Variants of an antibody Fv against a bacterial cytoplasmic protein

The starting design was an antibody Fv, modelled with its heavy- and light-chain loops set against a patch of helices and adjoining loops on a bacterial cytoplasmic protein. All structures and binding effects described here were computed, and none was measured in a laboratory.

Target sequence: MEKKILFYGMTKEKMCFNHILLNALDLSEAGFEVKIIFEGGSVTLVENFEKENTGPYKKVKEKGLIAGICFACSKALGVLEANEKSGLPLLNDMMGHAGIKKYAEEGYEIISM

Starting design: VH: QVQLQQSGPRLVRPSQTLSLTCAISGDSDPSDVYIYSWIRQSPSRGLEWLGQTNNLGDKYNKYAVSVESRITVNPDTSRNQFTLQLNSVTPEDTALYYCARESVFFPDGDAFDYWGQGTLVTVSS VL: QSALTQPASVSGSPGQSITISCTGTSSDVGRLYNVHWYQQHPDKAPKVLLYENSNRASGVSSRFSGSKSGNTASLTISGLQAEDQADYHCQSFSSSSYYVFGGGTKLTVL

This is the structural model for those sequences.
């Protein structure tokens, strides 16, 4: 049985989001299929992570673990241009927001933080 | 029913600050987040978006590049209002000014669903 | 100049169909779900007509329809009526400019 985890990242707190990134790397190394979505306030973290381009964020991105960033939240919080420049997908499948339906149907365990 | 009611002066002299207020009344969904924008209209430029704030505060404001050095949009959630300040105006700022609202979580799409009545502001000596 | 190109005016007779175009770029009109249409009668604020290319706002007649192909969106009004005489604005969104509008189209019903 394939082990699949989606981190639905909601926290705007960089220290807390770093824990999502560390868990994603740890689980990926253990053979899990791991995906991360930047949702809610966490969309404001992406610009800083991109600028720093260090540590766990860099490794997570290089491994292709980031599914994308919420479009509607990026627009509402004034960071859409920065997030588009990251090269990560802008997700709008749930009324302009990033939904979890696809992952639930594919058997992912959903962890919201 | 939600209504946006504008107020402010109609005549402003060059180099002064244009100030307008938009008051929101009616039944807004308290579980939503709303984006509030100022938009102006002139014969030469048509509709032009100037900037936005939201009902979470001014931390996430965004302004049009053409005016970003001169504009401030301030929310006042305690009075259910938001304001436009446009500094150092010239006659090219003469326009019909609107405030408008957009719902973040419960939209009929990604569109301005309510508009103020409009305030014609003339910038002239 | 407006960011999006609309014809300055269009005219038609009652009962005819007319189409108003709105042309932009792959960074605005060319994005999925990213064109809205507003109707503006004289001395009135704009009112949303269509959102996300083709969806009608509440209370809008099925005579109004919209489509998008590539970088061009279209508003079609069938069964033209005198009350349709108004200005029509398209609006798109881009990450760098946020809300961008067309120059507006004056529809005259003859």
């Amino acid at each position: 049985m394939e082990k699949k985890i989606l981190f639905y990242g909601m926290t705007k707190e960089k220290m807390c989001f770093n824990h999502i990134l560390l868990n994603a790397l740890d689980l990926s190394e253990a053979g899990f299929e791991v995906k991360i979505i930047f949702e809610g306030g966490s969309v404001t973290l992406v610009e800083n992570f991109e600028k720093e381009n260090t540590g766990p964020y860099k490794k997570v991105k290089e491994k292709g673990l980031i599914a994308g960033i919420c479009f509607a939240c990026s627009k509402a919080l004034g960071v859409l241009e920065a997030n588009e420049k990251s090269g990560l997908p802008l997700l709008n499948d749930m009324m302009g927001h990033a939904g979890i339906k696809k992952y639930a149907e594919e058997g992912y365990e959903i962890i919201s933080m | 029913q939600v209504q946006l009611q504008q107020s402010g002066p109609r005549l402003v002299r060059p180099s002064q600050t244009l100030s307008l207020t938009c008051a929101i009344s009616g039944d807004s969904d308290p579980s939503d987040v709303y984006i509030y924008s100022w938009i102006r209209q002139s014969p030469s430029r048509g509709l032009e978006w100037l900037g936005q704030t939201n009902n979470l505060g001014d931390k996430y404001n965004k302004y049009a590049v053409s005016v970003e050095s001169r504009i401030t949009v301030n929310p006042d959630t305690s009075r259910n209002q938001f304001t436009l300040q446009l500094n150092s105006v010239t006659p090219e700022d003469t326009a019909l000014y609107y405030c408008a609202r957009e719902s973040v979580f419960f939209p009929d799409g990604d569109a301005f669903d309510y508009w103020g009545q409009g305030t014609l502001v003339t910038v002239s000596s | 100049q407006s960011a999006l190109t609309q014809p300055a005016s269009v005219s038609g007779s009652p009962g005819q169909s007319i189409t108003i175009s709105c042309t932009g770029t792959s960074s605005d009109v060319g994005r999925l779900y990213n064109v809205h249409w507003y109707q503006q009668h004289p001395d009135k604020a704009p009112k949303v007509l269509l959102y996300e290319n083709s969806n009608r706002a509440s209370g809008v007649s099925s005579r109004f329809s919209g489509s998008k192909s590539g970088n061009t969106a279209s508003l079609t009004i069938s069964g033209l009526q005198a009350e349709d005489q108004a200005d029509y604005h398209c609006q798109s969104f881009s990450s760098s400019s946020y809300y961008v509008f067309g120059g507006g189209t004056k529809l005259t019903v003859l």

Binder residues carry the prefix H: (heavy) or L: (light), and target residues carry none. Numbering runs sequentially along each chain and follows no antibody scheme.

Target Lys75 formed salt bridges with H:Glu102 and H:Asp110, and its backbone was hydrogen-bonded to H:Gln52. H:Ile35 and H:Val104 lay against Ala76, H:Tyr60 against Leu77 and H:Phe105 against His97, while H:Lys59 sat near the similarly charged Lys12. In the light chain, L:Arg31 met Phe71, L:Phe93 met Lys75 and Leu80, and L:Ser95 contacted Leu80, Glu81 and Glu84. Each design was made from, and compared with, the best one so far, called the reference.

Design 1. For the H:I35D variant, predicted binding was far worse. H:Ile35, in CDR-H1, had rested against the methyl group of Ala76, whereas the variant could not be placed reliably on the target. Aspartate is shorter and charged, so it probably gave up a hydrophobic contact and was costly to remove from water. The starting design remained the reference.

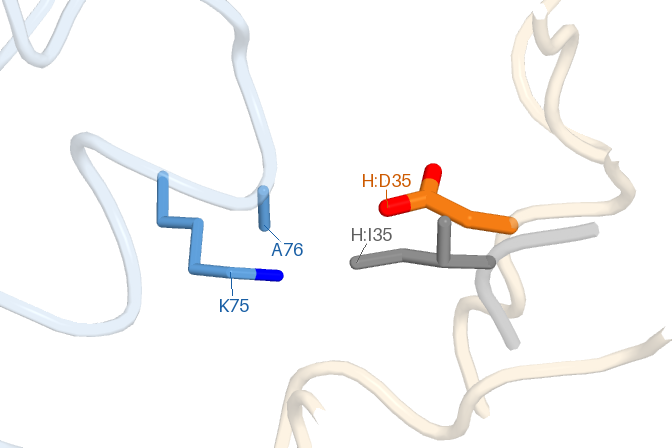
H:I35D beside target Lys75 and Ala76, with the old side chain in gray, the new one in orange and target residues in blue. Here and below, any dashes link polar atoms that lie close in one sampled model; the text follows the consensus of the predictions, so the two can differ.

Design 2. In the case of H:V104N, modelled binding suffered. H:Val104, in CDR-H3, had pressed against Ala76 while its backbone hydrogen-bonded to His97. No dependable arrangement of the complex emerged with asparagine, whose polar amide was presumably a poor substitute for a compact, branched hydrocarbon. The mutation was dropped.

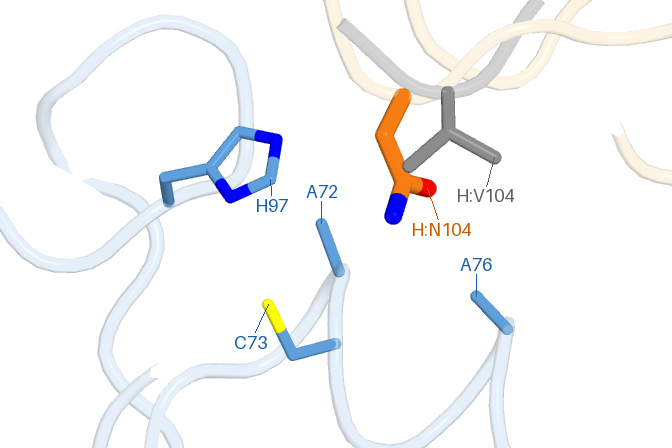
H:V104N with target Ala72, Cys73, Ala76 and His97.

Design 3. L:S94G improved predicted affinity for the target. L:Ser94, in CDR-L3, had made no consistent contact, and glycine only grazed Glu84, but its neighbours changed. L:Tyr98 gained contact with Lys75 and a hydrogen bond to the Gly78 backbone, and the L:Ser95 backbone gained a hydrogen bond to Glu84. L:Phe93 and L:Ser95 both lost their packing against Leu80. The backbone freedom of glycine may have let the loop settle more favorably. This design became the reference.

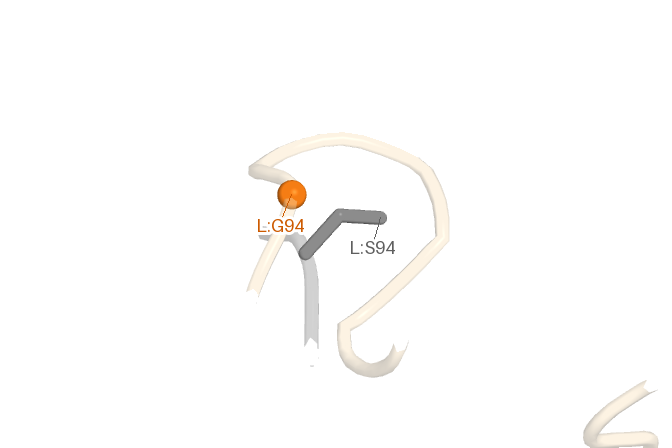
L:S94G, with no target residue near enough to be drawn.

Design 4. With H:Y60M/H:V104F, the binder was predicted to hold the target less firmly. H:Tyr60, in CDR-H2, had leaned on Leu77, and H:Val104 had engaged Ala76 and His97. The new contacts could not be assigned with confidence. Methionine removed an aromatic surface, and phenylalanine may have crowded a space suited to valine. A close steric fit at H:104 would also agree with design 2, although either mutation could have caused the loss. Neither was kept.

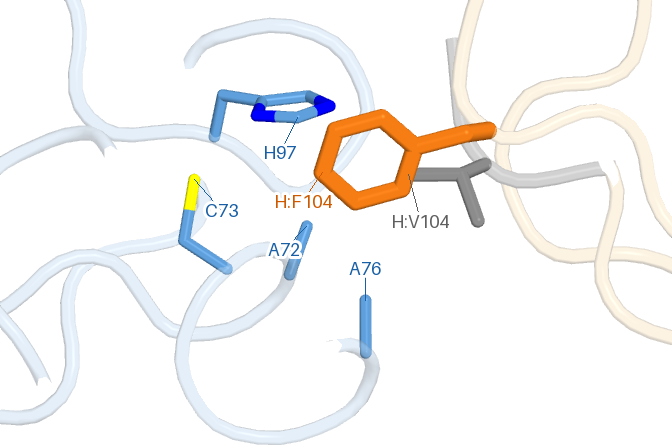
H:V104F with target Ala72, Cys73, Ala76 and His97.

Design 5. For H:F105V/L:S96T, the computed call was far worse. H:Phe105, in CDR-H3, had lain against His97, while L:Ser96, in CDR-L3, had only brushed Glu81. The position of the variant on the target was uncertain. Loss of the aromatic ring beside His97 seemed the likelier cause, since valine has less reach and no flat face, but the mutations were not tested separately. Both were discarded.

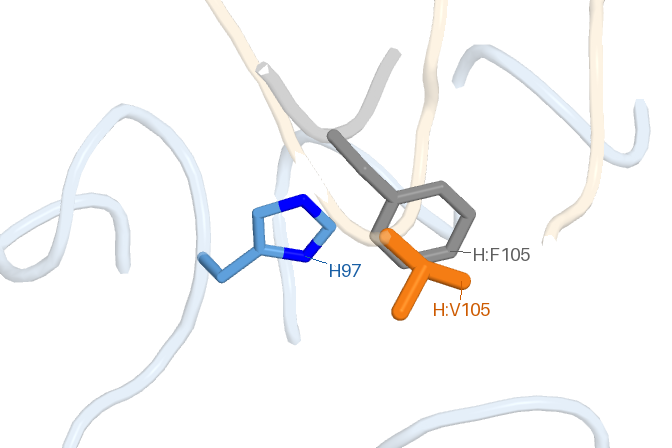
H:F105V with target His97.

Design 6. With H:F106S/L:F93Y in place, predicted binding rose. In CDR-H3, H:Phe106 had lacked a stable contact, and serine made a marginal one with Met95. In CDR-L3, L:Tyr93 lay against Phe71 and Lys75, as phenylalanine had in the reference. A salt bridge from H:Lys62 to Glu81 disappeared, as did the packing and backbone hydrogen bond of L:Ser95 with Glu84. These contacts did not explain the gain, and neither mutation could be credited alone. Both were carried forward in the new reference.

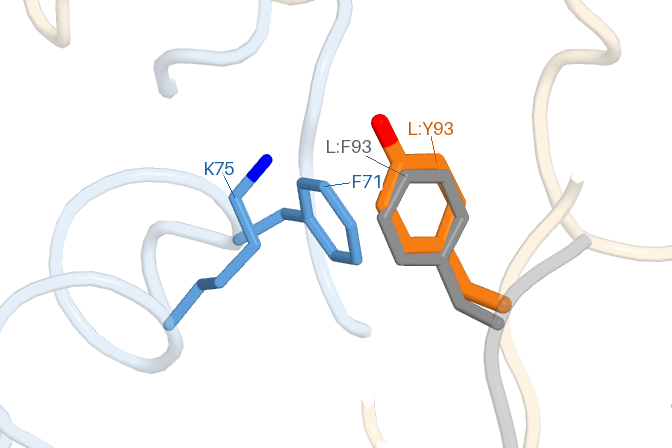
L:F93Y with target Phe71 and Lys75.

Design 7. For the H:N54L variant, the modelled interface bound far worse. In the reference, H:Asn54 of CDR-H2 had hydrogen-bonded to the backbone of Ala76. With leucine, no trustworthy binding geometry was obtained. Leucine is of similar size, but its side chain cannot form hydrogen bonds, which suggested that the amide mattered. The reference stood.

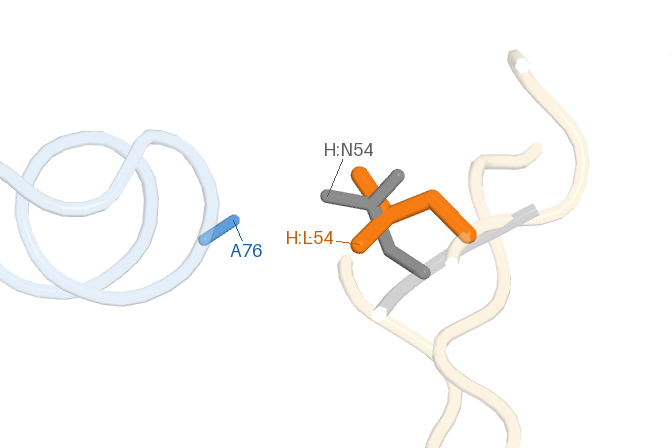
H:N54L with target Ala76.

Design 8. As for H:P107E, predicted binding was essentially unaffected. Proline and glutamate at this CDR-H3 position both merely skimmed Met95, so the site appeared peripheral enough to accept a charge. Elsewhere, H:Lys59 came near Lys12, with no evident net penalty from the like charges. The mutation was not retained.

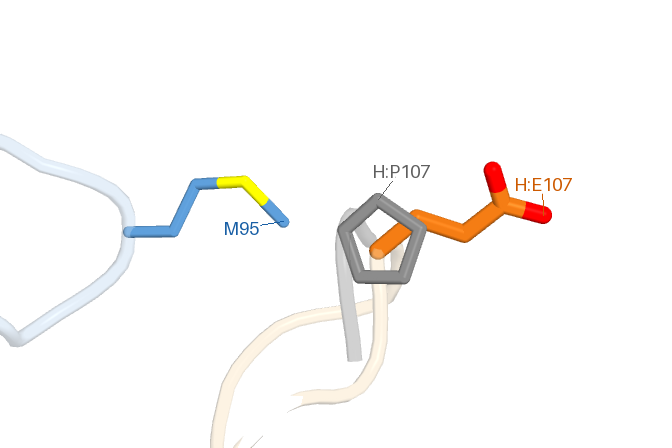
H:P107E with target Met95.

Design 9. L:Y33H left computed affinity about as it was. L:Tyr33, in CDR-L1, had rested on Phe71 and hydrogen-bonded to Glu84, whereas the smaller histidine kept no persistent contact. H:Ile35 gained contact with Lys75. That gain may have offset the loss, or the tyrosine may have contributed less than its contacts implied. The reference kept L:Tyr33.

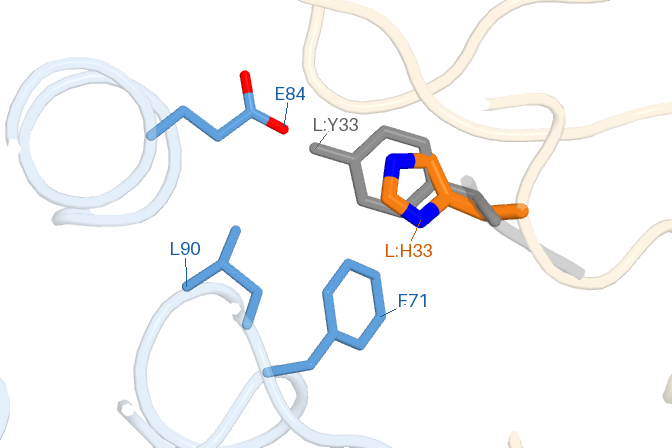
L:Y33H with target Phe71, Glu84 and Leu90.

Design 10. With H:I35V/H:N54E, the binder was expected to hold the target far less firmly. Both original residues had engaged Ala76, H:Ile35 through nonpolar contact and H:Asn54 through a hydrogen bond to its backbone. The variant had no well-defined placement. Valine is a carbon shorter, and charged glutamate cannot donate a hydrogen bond as asparagine does. The result was consistent with designs 1 and 7, though the share of each mutation was unknown. Neither was carried forward.

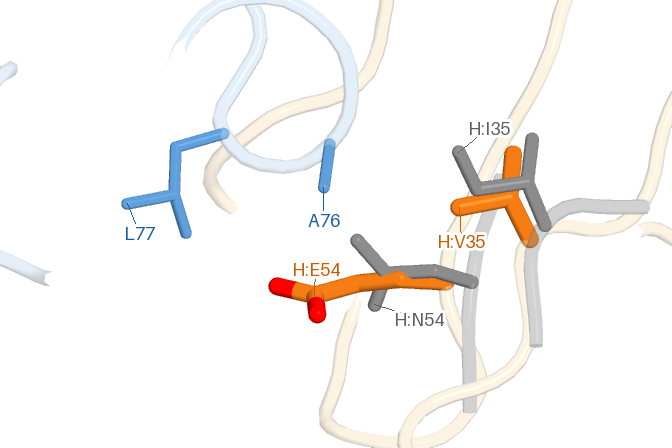
H:I35V/H:N54E with target Ala76 and Leu77.

Design 11. For L:S96R, the prediction was no appreciable difference. Neither the serine of the current reference nor the arginine held a lasting contact from this CDR-L3 position. Although Glu81 was nearby, no salt bridge formed, and the long side chain probably stayed in solvent. The reference was unchanged.

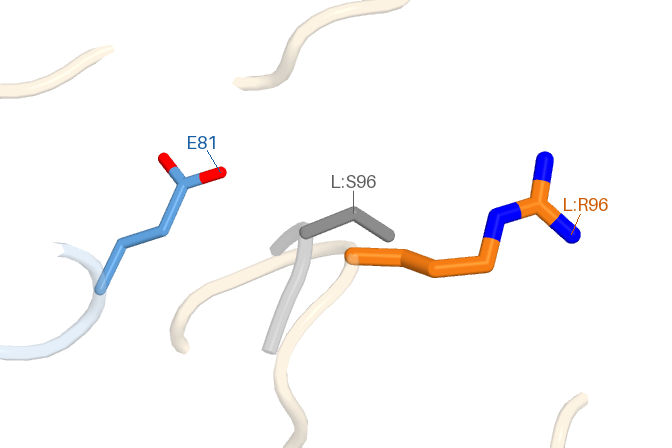
L:S96R with target Glu81.

Design 12. With L:N34D in place, modelled binding stayed roughly level. Asparagine and the similarly shaped aspartate, in CDR-L1, each made only glancing contact with Asn92, which may be why the charge was tolerated. The salt bridge between H:Lys62 and Glu81 returned without a clear benefit. The mutation was set aside.

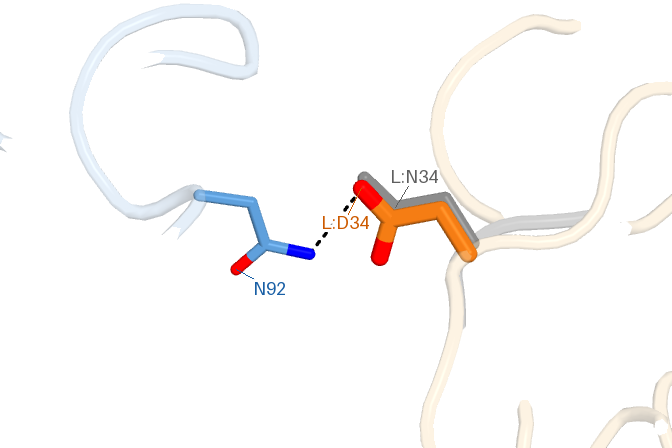
L:N34D with target Asn92.

Design 13. For the L:L32G variant, the interface was predicted to bind better. L:Leu32, in CDR-L1, had scarcely reached Asn92, whereas glycine hydrogen-bonded to it through its own backbone. Next door, L:Tyr33 gained packing against Glu84. Removing the bulky side chain probably allowed the main chain to turn or move toward the target. This design became the reference.

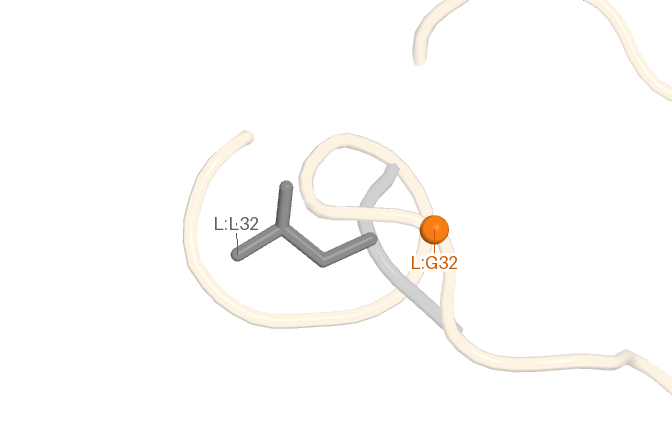
L:L32G, with no target residue near enough to be drawn.

Design 14. In the case of L:G94D, computed binding was largely unaffected. Glycine had lightly touched Leu80 and Glu84, and aspartate kept only the slight contact with Leu80. L:Arg31 gained a salt bridge to Glu84, while L:Ser95 gained contact with Glu84 and a backbone-to-backbone hydrogen bond with Glu81. In exchange, L:Tyr33 lost its hold on Glu84, and L:Glu52 lost its hydrogen bond to the Gly96 backbone. These changes appeared to cancel, so flexibility unique to glycine was unlikely to be the whole explanation for design 3. The reference kept L:Gly94.

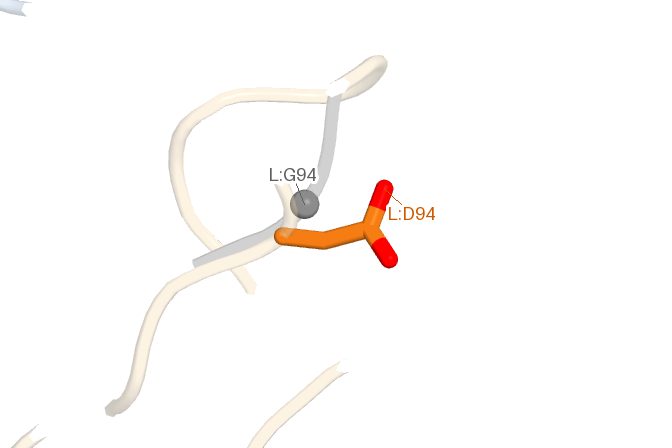
L:G94D, with no target residue near enough to be drawn.

Design 15. L:E52I improved predicted affinity for the target. L:Glu52, in CDR-L2, had lain against Met95 and hydrogen-bonded to the Gly96 backbone. Isoleucine kept the Met95 contact and gave up the hydrogen bond. A hydrocarbon probably suited the nonpolar methionine better, and avoiding a partly buried charge may have outweighed the lost bond. The mutation was kept.

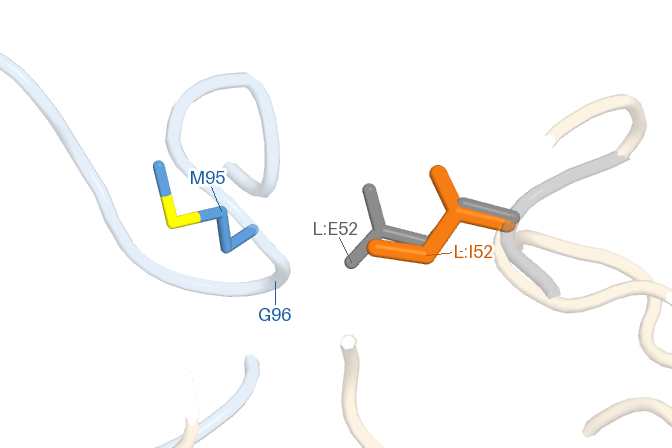
L:E52I with target Met95 and Gly96.

Design 15 was the best overall and carried H:F106S/L:L32G/L:E52I/L:F93Y/L:S94G. Its predicted binding was far better than that of the starting design, and its interface was modelled with confidence.

Final design: VH: QVQLQQSGPRLVRPSQTLSLTCAISGDSDPSDVYIYSWIRQSPSRGLEWLGQTNNLGDKYNKYAVSVESRITVNPDTSRNQFTLQLNSVTPEDTALYYCARESVFSPDGDAFDYWGQGTLVTVSS VL: QSALTQPASVSGSPGQSITISCTGTSSDVGRGYNVHWYQQHPDKAPKVLLYINSNRASGVSSRFSGSKSGNTASLTISGLQAEDQADYHCQSYGSSSYYVFGGGTKLTVL

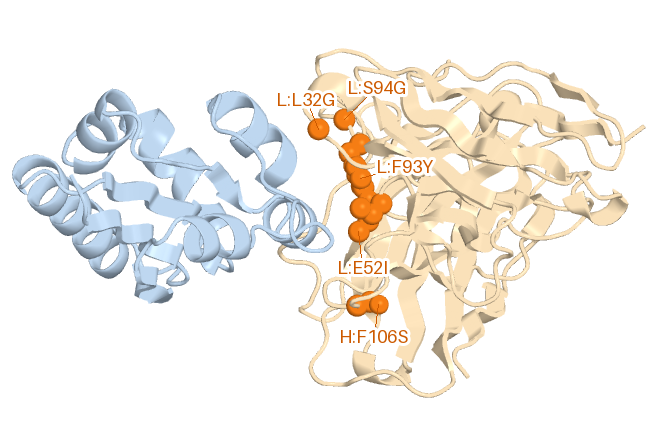
The whole final complex, with the target in pale blue, the binder in pale orange and the side chains that differ from the start as orange spheres.

The predictions favored a binder that closely surrounded target Lys75 and Ala76. Lys75 was met by acidic side chains at H:102 and H:110 and by aromatic rings at L:93, L:98 and L:99, with L:Tyr98 also hydrogen-bonding to the backbone of Gly78, Val79 and Leu80. Ala76 was best served by branched hydrophobic residues, isoleucine at H:35 and valine at H:104. Amides at H:52 and H:54 bonded to the backbone of these two target residues, and aromatic side chains at H:60 and H:105 covered Leu77 and His97.

Around this core, the predictions favored glycine at L:32 near Asn92, glycine or aspartate over serine at L:94, and a hydrophobic residue at L:52 against Met95. Added charges at H:107, L:34 and L:96 brought no computed benefit. The changes to avoid were polar or charged residues at H:35 and H:104 and loss of the H:54 amide. On the weaker evidence of paired mutations, the predictions also disfavored extra bulk at H:104 and removal of the rings at H:60 and H:105.